Engineer: The target is a peptidase, possibly just one domain of it: MIKSFGHRALKRLYEQDDGSRLPQDMVPRIAAILAALDSAGSPQDLDRPSLRLHPLKGKRQGKWAVTVRANWRITFSMSDGNAFDVDFEDYH

The starting nanobody, numbered sequentially along its chain, is: EVQLLESGGGLVQAGDSLRLSCAASGRTVLIQAMGWFRQAPGKEREFVAAINWLEGSTYYADSVKGRFTISRDNAKNTVYLQMNSLKPEDTAIYYCAAARSPRRDGYYYPEEYNYWGQGTQVTVSS

Co-folded model of the target and the binder:
Amino acid sequence: MIKSFGHRALKRLYEQDDGSRLPQDMVPRIAAILAALDSAGSPQDLDRPSLRLHPLKGKRQGKWAVTVRANWRITFSMSDGNAFDVDFEDYH
Amino acid sequence: EVQLLESGGGLVQAGDSLRLSCAASGRTVLIQAMGWFRQAPGKEREFVAAINWLEGSTYYADSVKGRFTISRDNAKNTVYLQMNSLKPEDTAIYYCAAARSPRRDGYYYPEEYNYWGQGTQVTVSS
Repeated sequence: MIKSFGHRALKRLYEQDDGSRLPQDMVPRIAAILAALDSAGSPQDLDRPSLRLHPLKGKRQGKWAVTVRANWRITFSMSDGNAFDVDFEDYH
Repeated sequence: EVQLLESGGGLVQAGDSLRLSCAASGRTVLIQAMGWFRQAPGKEREFVAAINWLEGSTYYADSVKGRFTISRDNAKNTVYLQMNSLKPEDTAIYYCAAARSPRRDGYYYPEEYNYWGQGTQVTVSS
């Protein structure tokens, strides 16, 4: 399950099926990533070529990132089959 | 709660084409895959095709490979089955199905799918 969000528009999409606050061309892929996170037991369940799953470093150690498109990422942490602090950011 | 509604079925002649549509409504954000199954009279429901939402990977039964194409709407709420070169043995009720947590190699199995449509009849006469 997804237990917490760092991004209100992601939370709105996940809880209310309302993607109106996100870039509309990215909504289908963001929703697909959230669905995968919802059912994931571990970060490895998102280890798909197109997602480019990788761990983050430094102050963000313990978090993971997947690619939405271009420089846009969804970041998250996982513990005991739950995703936390799920966020959507431009990686520049 | 997800509801699936199939459309596009009908009566056609062998060699014709049909395009089935399946519209998903309700809480669709958690669907990870959609697919098509079919059931002819007196037979078990059999897998036809599936598409994974995340990667766009497609899967087909051997009996339909090269003739049928599964695709999706970019908005992810609708899936299509383009059926070309139809044969009398393709006659069946076609069911749309959706899965929340399919196993990666489980798309062929009906038990992997959580939601089912009511079906649409496809009849192919010789």

Analyst: Every structure here is computed, and every statement about binding is a prediction drawn from a modeled interface, not a measurement.

Engineer: What happens when the binder takes arginine 27 to histidine, tryptophan 53 to glutamine and glutamate 55 to tyrosine?

Analyst: That variant comes out behind the starting design, our baseline, in the prediction. In the baseline, Arg27 in CDR1 hydrogen-bonds to the target's Tyr14 backbone, while in CDR2 Trp53 grazes target Ala32 and Glu55 hydrogen-bonds to target Ser50. The variant cannot be placed reliably, and no single replacement can be blamed.

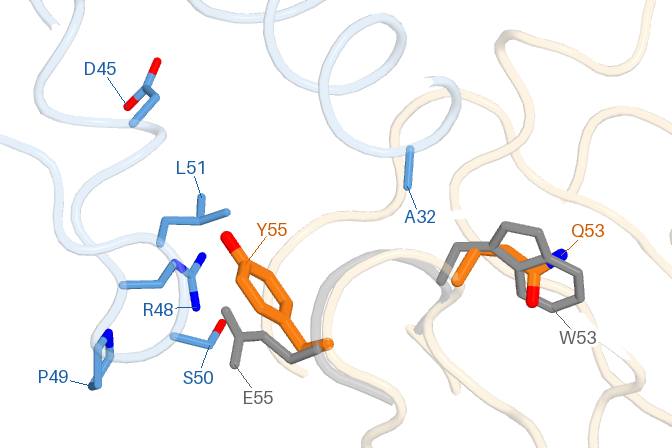
Glutamate 55 to tyrosine and tryptophan 53 to glutamine near target Ala32, Arg48 and Ser50, with old side chains gray, new ones orange and target residues blue. Each close-up shows one of several predicted models, with close polar atoms joined by dashes; the text goes by what most predictions agree on, which may be fewer bonds.

Engineer: And tryptophan 53 to phenylalanine alone?

Analyst: A predicted gain, and it becomes the baseline. Phe53 also only grazes target Ala32, but the binder's framework Asn74 now rests against target Pro28. The smaller ring may let the nanobody settle better.

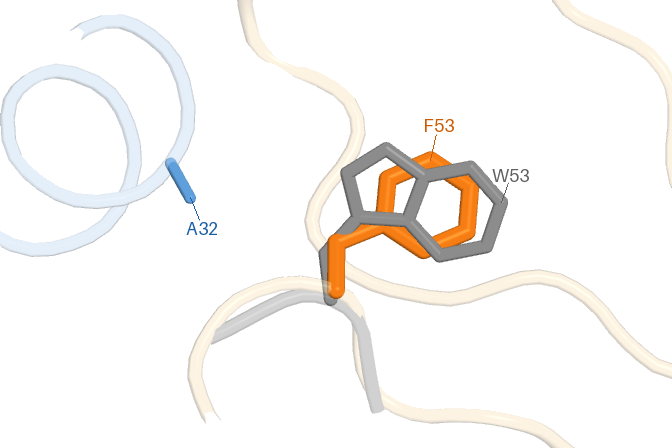
Tryptophan 53 to phenylalanine, beside target Ala32.

Engineer: What about arginine 27 to asparagine?

Analyst: It is less likely to bind, by the model. The hydrogen bond to the target's Tyr14 backbone disappears, probably because asparagine is too short, and Asn27 merely brushes target Asp17. New packing between binder Leu30 and target Ala35 does not compensate.

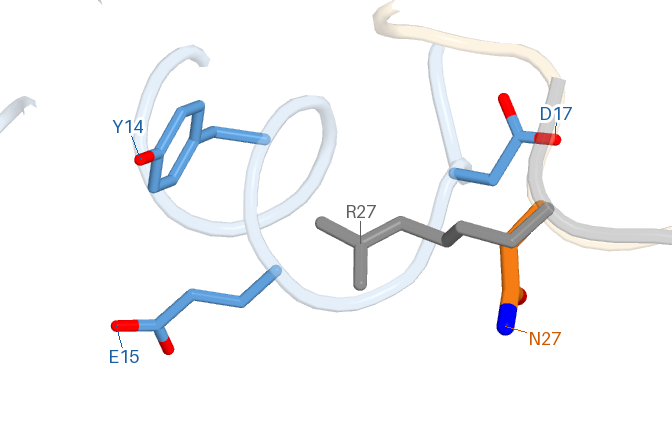
Arginine 27 to asparagine, with target Tyr14, Glu15 and Asp17.

Engineer: In CDR3, how does serine 101 to glutamate fare?

Analyst: The prediction is about level, so the baseline stays. Serine skims target Ser39 and glutamate lies against it more fully, but its charge finds no partner.

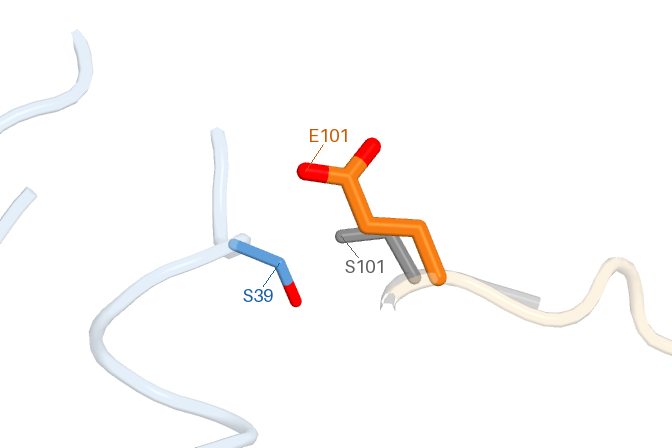
Serine 101 to glutamate, beside target Ser39.

Engineer: Take leucine 30 to methionine with serine 101 to threonine.

Analyst: The pair gives a predicted loss. Leu30 sits against target Tyr14 and Asp38. In a shifted pose, Met30 instead meets target Asp17, Ala31, Leu34 and Ala35, while Thr101 contacts target Ala35, Asp38 and Ser39. Binder Thr28 loses its backbone hydrogen bond to Asp17, and binder Gln32 its bonds to Ala35 and Ser39, which may outweigh the new contacts.

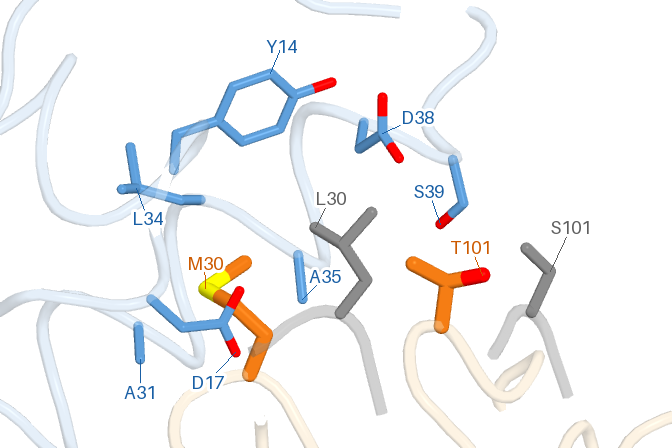
Leucine 30 to methionine and serine 101 to threonine, with target Tyr14, Asp17, Ala35, Asp38 and Ser39.

Engineer: What does phenylalanine 53 to isoleucine do?

Analyst: It falls far behind in the prediction, with no dependable pose. The slight contact between Phe53 and target Ala32 cannot explain that. Perhaps an aromatic ring supports CDR2 in a way branched isoleucine cannot.

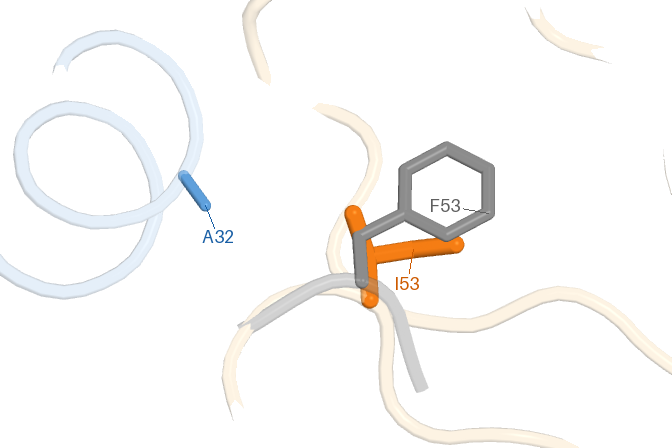
Phenylalanine 53 to isoleucine, beside target Ala32.

Engineer: How about leucine 54 to arginine with glutamate 55 to aspartate?

Analyst: Much less likely to bind, by the model, which finds no convincing placement. In the baseline, Leu54 nestles against target Ala32, Ile33 and Leu51, and Glu55 lies along target Arg48. A positive charge seems ill suited to that hydrophobic patch, though the two replacements are not separated here.

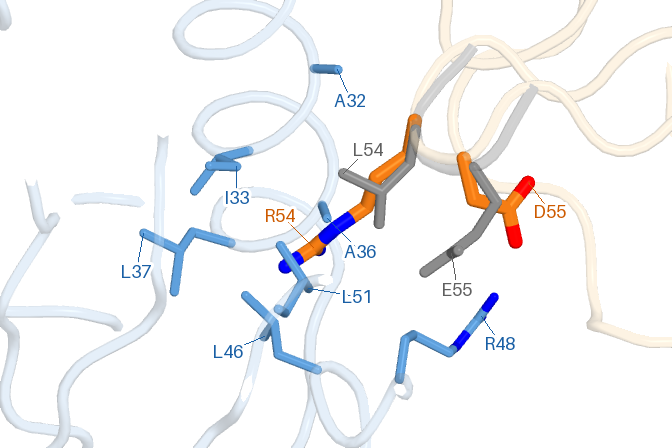
Leucine 54 to arginine and glutamate 55 to aspartate, laid onto the earlier design's pose, with target Ala32, Ile33, Arg48 and Leu51.

Engineer: Back in CDR1, what of valine 29 to arginine?

Analyst: A large predicted loss. Val29 fits against target Leu13, Asp17 and Ala31, whereas the arginine variant has no trustworthy pose. Despite the nearby aspartate, the space probably suits a compact nonpolar side chain.

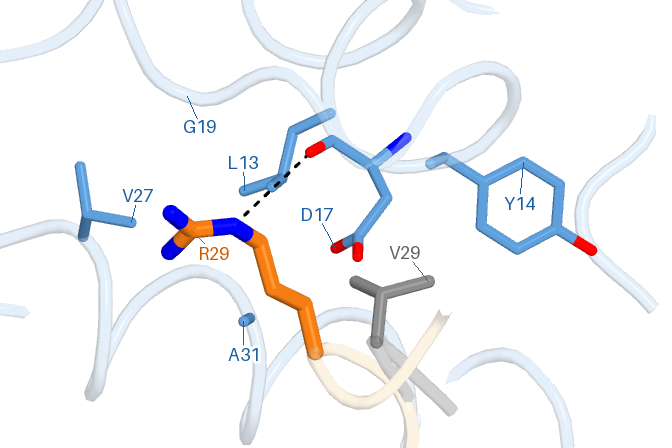
Valine 29 to arginine, with target Leu13, Tyr14, Asp17 and Ala31.

Engineer: Suppose we combine glycine 26 to tyrosine, leucine 30 to tyrosine and serine 101 to threonine.

Analyst: That comes out far behind in the prediction. Gly26 and Ser101 only skim target Asp17 and Ser39, respectively, while Leu30 lies against target Tyr14 and Asp38. The added rings might crowd CDR1, but without a reliable pose the cause stays open.

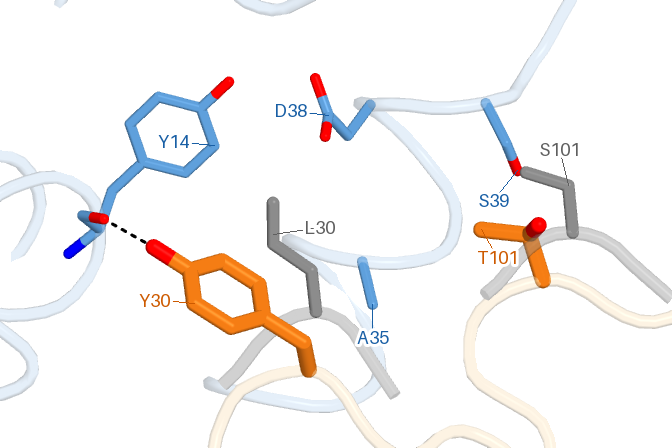
Leucine 30 to tyrosine and serine 101 to threonine, with target Tyr14, Ala35, Asp38 and Ser39.

Engineer: And glutamate 55 to threonine by itself?

Analyst: The predicted loss is large, and the model cannot settle on a pose. Glu55 lies against target Arg48, so removing the negative charge beside that arginine is a plausible cause.

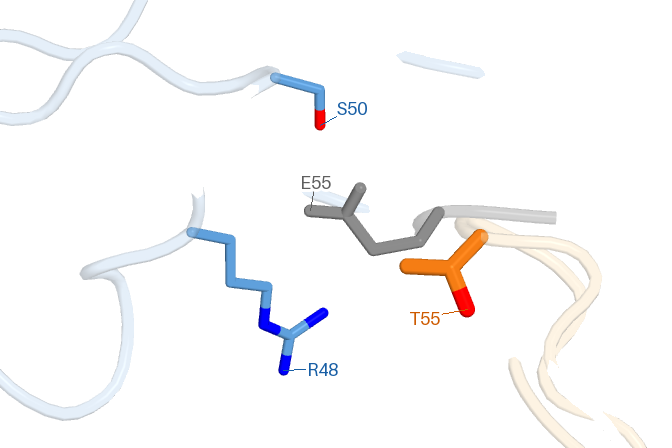
Glutamate 55 to threonine, with target Arg48 and Ser50.

Engineer: What about glutamine 32 to asparagine, proline 102 to leucine and tyrosine 109 to threonine?

Analyst: This variant comes out far ahead in the prediction and becomes the baseline. Gln32 hydrogen-bonds to target Ser39 and the Ala35 backbone, whereas the shorter Asn32 bonds to the backbone of both Ala35 and Ala36. Pro102 has no steady contact, but Leu102 meets target Ala36 and Arg48, and its backbone NH, which proline lacks, may explain a new hydrogen bond to Ser39. Binder Arg104 gains a bond to the target's Asp47 backbone. Neither residue at 109 contacts the target consistently. The credit belongs to the set.

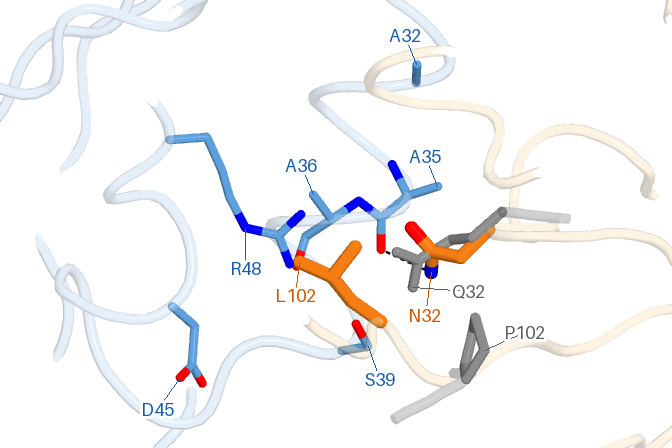
Glutamine 32 to asparagine and proline 102 to leucine, with target Ala35, Ala36, Ser39 and Arg48.

Engineer: How does arginine 104 to proline compare?

Analyst: It is less likely to bind, by the model. Proline removes a positive charge near target Arg48, which it only grazes, but gives up the hydrogen bond to the target's Asp47 backbone. Binder Thr28 also loses a bond to target Asp17, and binder Val29 its contact with target Tyr14. Arginine's bonding seems worth the repulsion.

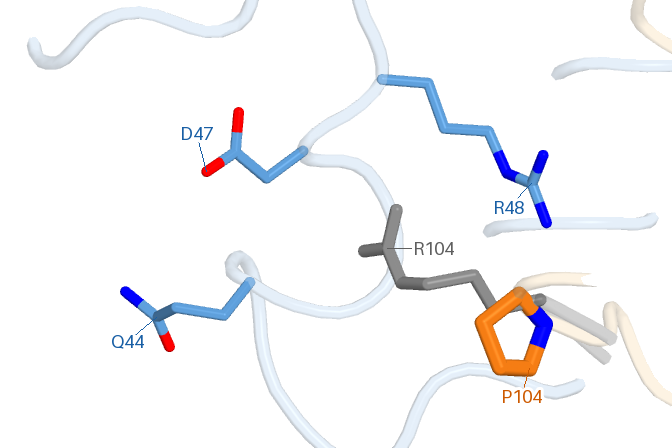
Arginine 104 to proline, with target Gln44, Asp47 and Arg48.

Engineer: And asparagine 52 to alanine with glutamate 55 to aspartate?

Analyst: A predicted gain, and both carry into the baseline. Ala52 drops asparagine's faint contact with target Arg48, while Asp55 keeps the salt bridge that Glu55 makes to it by this stage. Binder Leu54 trades target Ala32 for Ala36 and Arg48, and binder Leu102 trades Arg48 for target Asp45. The smaller side chains may let both leucines seat better.

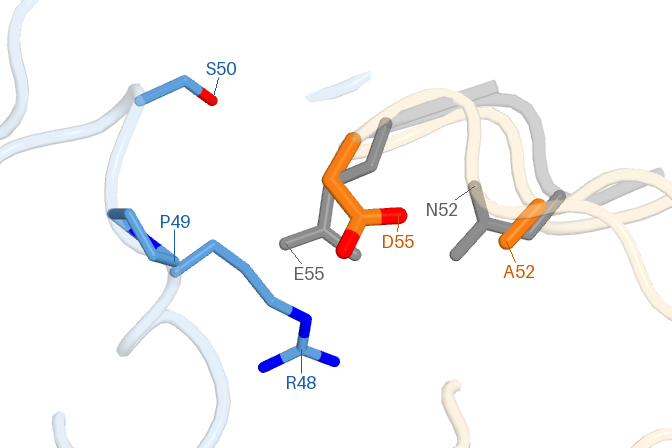
Glutamate 55 to aspartate and asparagine 52 to alanine, with target Arg48, Pro49 and Ser50.

Engineer: What comes of valine 29 to histidine with leucine 54 to isoleucine?

Analyst: Together they land far behind in the prediction. His29 hydrogen-bonds to the target's Tyr14 backbone but loses valine's contacts with Leu13 and Ala31. Ile54 exchanges target Ala36 for Ala32 and adds a backbone bond to target Arg29. Binder Ser57 and Tyr59 gain bonds to target Arg48, but CDR1 loses its bonds to target Asp17 and Ala36, and its packing against Asp38. New hydrogen bonds apparently do not make up for the disturbed fit.

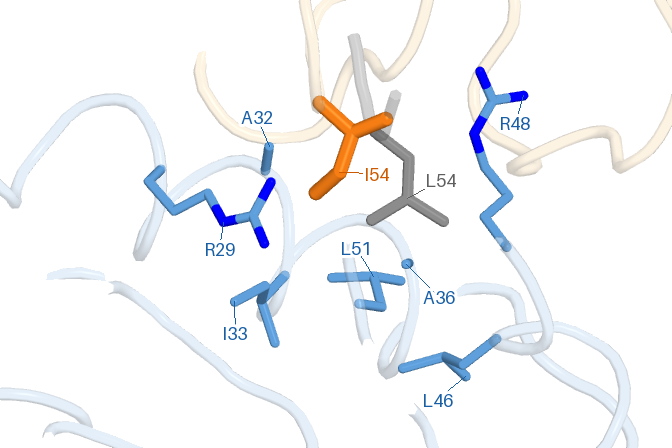
Leucine 54 to isoleucine, with target Arg29, Ala32, Ile33, Ala36, Arg48 and Leu51.

Engineer: Consider asparagine 32 to methionine, leucine 54 to glutamine and arginine 104 to phenylalanine.

Analyst: The model makes that much less likely to bind and offers no credible pose. Side chains that hydrogen-bond to the target's backbone turn nonpolar at 32 and 104, while a polar one replaces the leucine against target Ile33 and Leu51. Any of these could contribute.

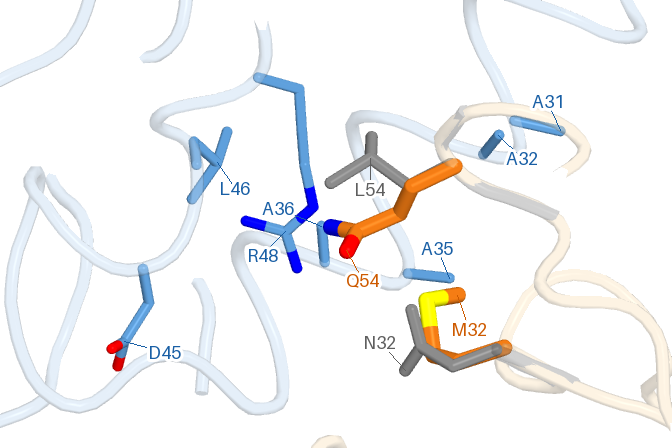
Leucine 54 to glutamine and asparagine 32 to methionine, laid onto the earlier design's pose, with target Ala32, Ala35, Ala36 and Arg48.

Engineer: What about serine 101 to leucine?

Analyst: The prediction is essentially unchanged, and the baseline stays. Both residues just brush target Ser39, suggesting a tolerant edge position.

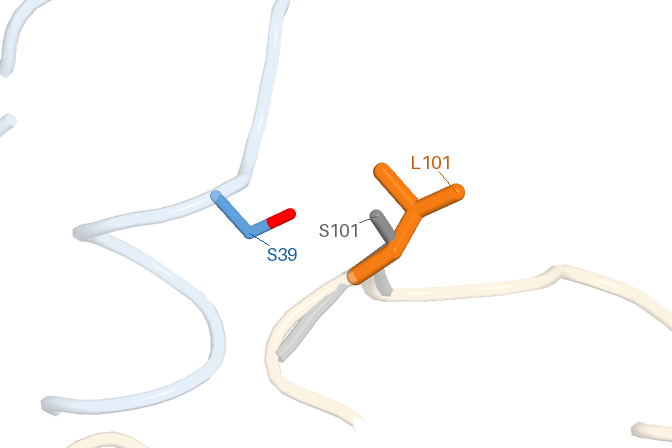
Serine 101 to leucine, beside target Ser39.

Engineer: And leucine 54 to isoleucine with arginine 104 to methionine?

Analyst: That brings a large predicted loss. Ile54 keeps target Ile33 and Leu51 but swaps Ala36 and Arg48 for Ala32. Met104 leans on Arg48 without arginine's bonds to the target's Gln44 and Asp47 backbone. Binder Leu102 and Arg103 also lose their backbone bonds to target Ser39 and Arg48, so CDR3 appears to loosen, although binder Asn32 gains a bond to Ser39.

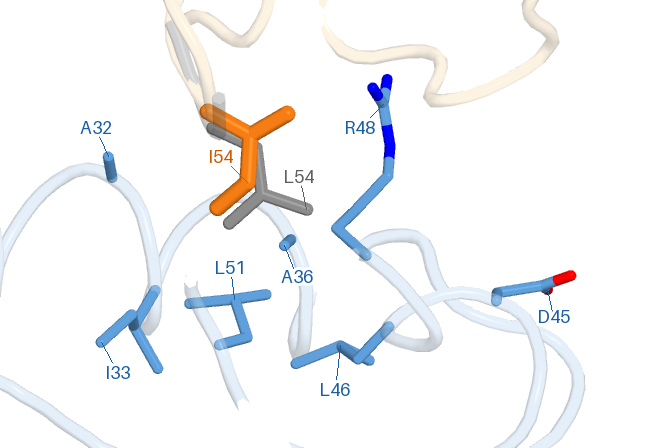
Leucine 54 to isoleucine, with target Ala32, Ile33, Ala36, Arg48 and Leu51.

Engineer: How do leucine 30 to valine, asparagine 32 to isoleucine and arginine 104 to lysine fare?

Analyst: They come out far behind in the prediction. The shorter Val30 loses target Tyr14 and only skims Ala35 and Asp38. Ile32 still meets Ala35, but its side chain cannot hydrogen-bond. Lys104 makes no lasting contact, hinting that charge alone does not reproduce arginine's role. Binder Thr28, Asn74 and Leu102 lose contacts too.

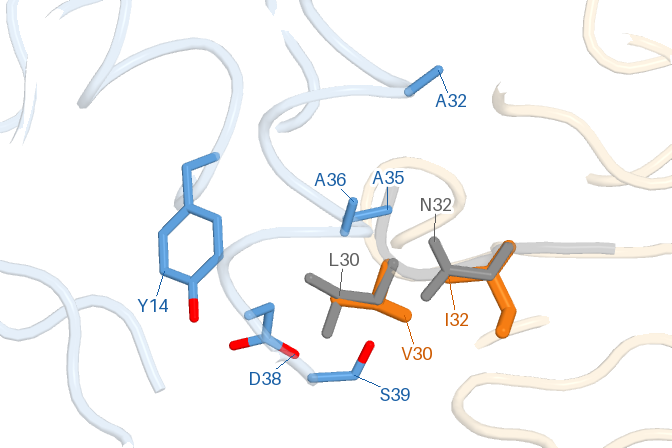
Asparagine 32 to isoleucine and leucine 30 to valine, with target Tyr14, Ala35, Ala36 and Asp38.

Engineer: What of leucine 30 to methionine, aspartate 55 to leucine and leucine 102 to serine?

Analyst: Far less likely to bind, by the model. Met30 keeps leucine's contacts and adds target Leu34 and Ala35. Leu55, however, meets target Arg48 without a salt bridge, and Ser102 keeps the backbone bond to target Ser39 but loses Ala36 and Asp45. Binder Leu54 also slips from Ala36 and Arg48 toward target Ala32. The lost charge pairing and packing plausibly dominate.

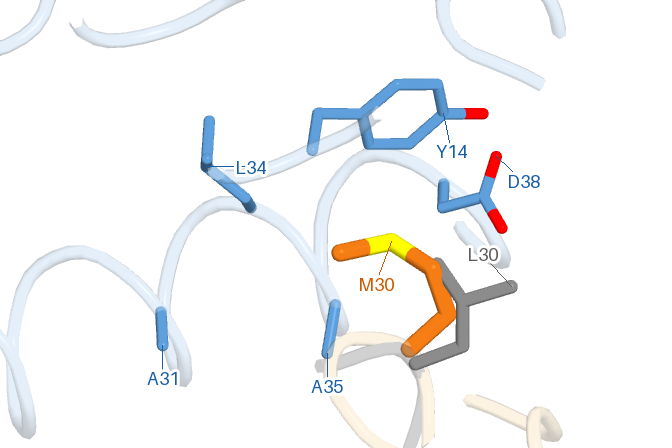
Leucine 30 to methionine, with target Tyr14, Leu34, Ala35 and Asp38.

Engineer: Which design is best overall?

Analyst: The one carrying glutamine 32 to asparagine, asparagine 52 to alanine, tryptophan 53 to phenylalanine, glutamate 55 to aspartate, proline 102 to leucine and tyrosine 109 to threonine. It comes out far ahead of the start in the prediction, with a confidently modeled interface.

Its sequence is: EVQLLESGGGLVQAGDSLRLSCAASGRTVLINAMGWFRQAPGKEREFVAAIAFLDGSTYYADSVKGRFTISRDNAKNTVYLQMNSLKPEDTAIYYCAAARSLRRDGYYTPEEYNYWGQGTQVTVSS

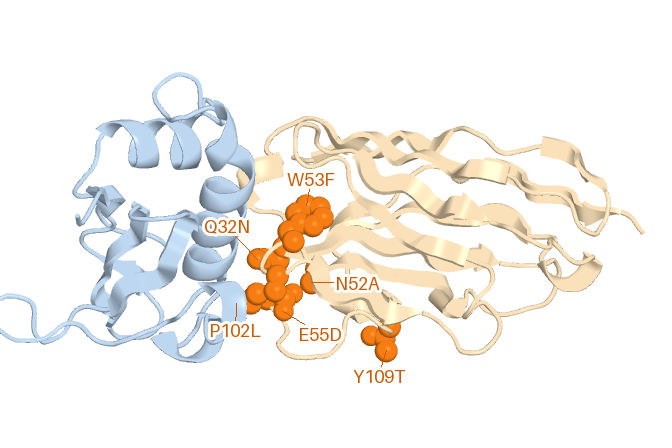
The whole final complex, with the target pale blue, the binder pale orange and side chains that differ from the start as orange spheres.

Engineer: So what does this target want from a binder?

Analyst: The predictions favor closely fitting nonpolar side chains surrounded by well-placed polar ones. In CDR1, that means compact Val29 against target Leu13 and Ala31, and Leu30 against target Tyr14 and Asp38. Around them, Arg27 reaches the target's Tyr14 backbone, Thr28 bonds to Asp17, and Asn32 to the Ala35 and Ala36 backbone.

In CDR2, they favor phenylalanine at 53, leucine at 54 against target Ile33, Ala36 and Leu51, and an acid at 55 facing target Arg48. In CDR3, Arg100 pairs with target Asp38, Leu102 covers target Ala36 and Asp45, and Arg104 bonds to the target's Gln44 and Asp47 backbone. Position 101 appears tolerant.

The clearest things to avoid, each a predicted loss on its own, are asparagine at 27, arginine at 29, isoleucine at 53, threonine at 55 and proline at 104. Replacing Leu30 or Leu54 also looks unfavorable, though that evidence comes only from combined replacements.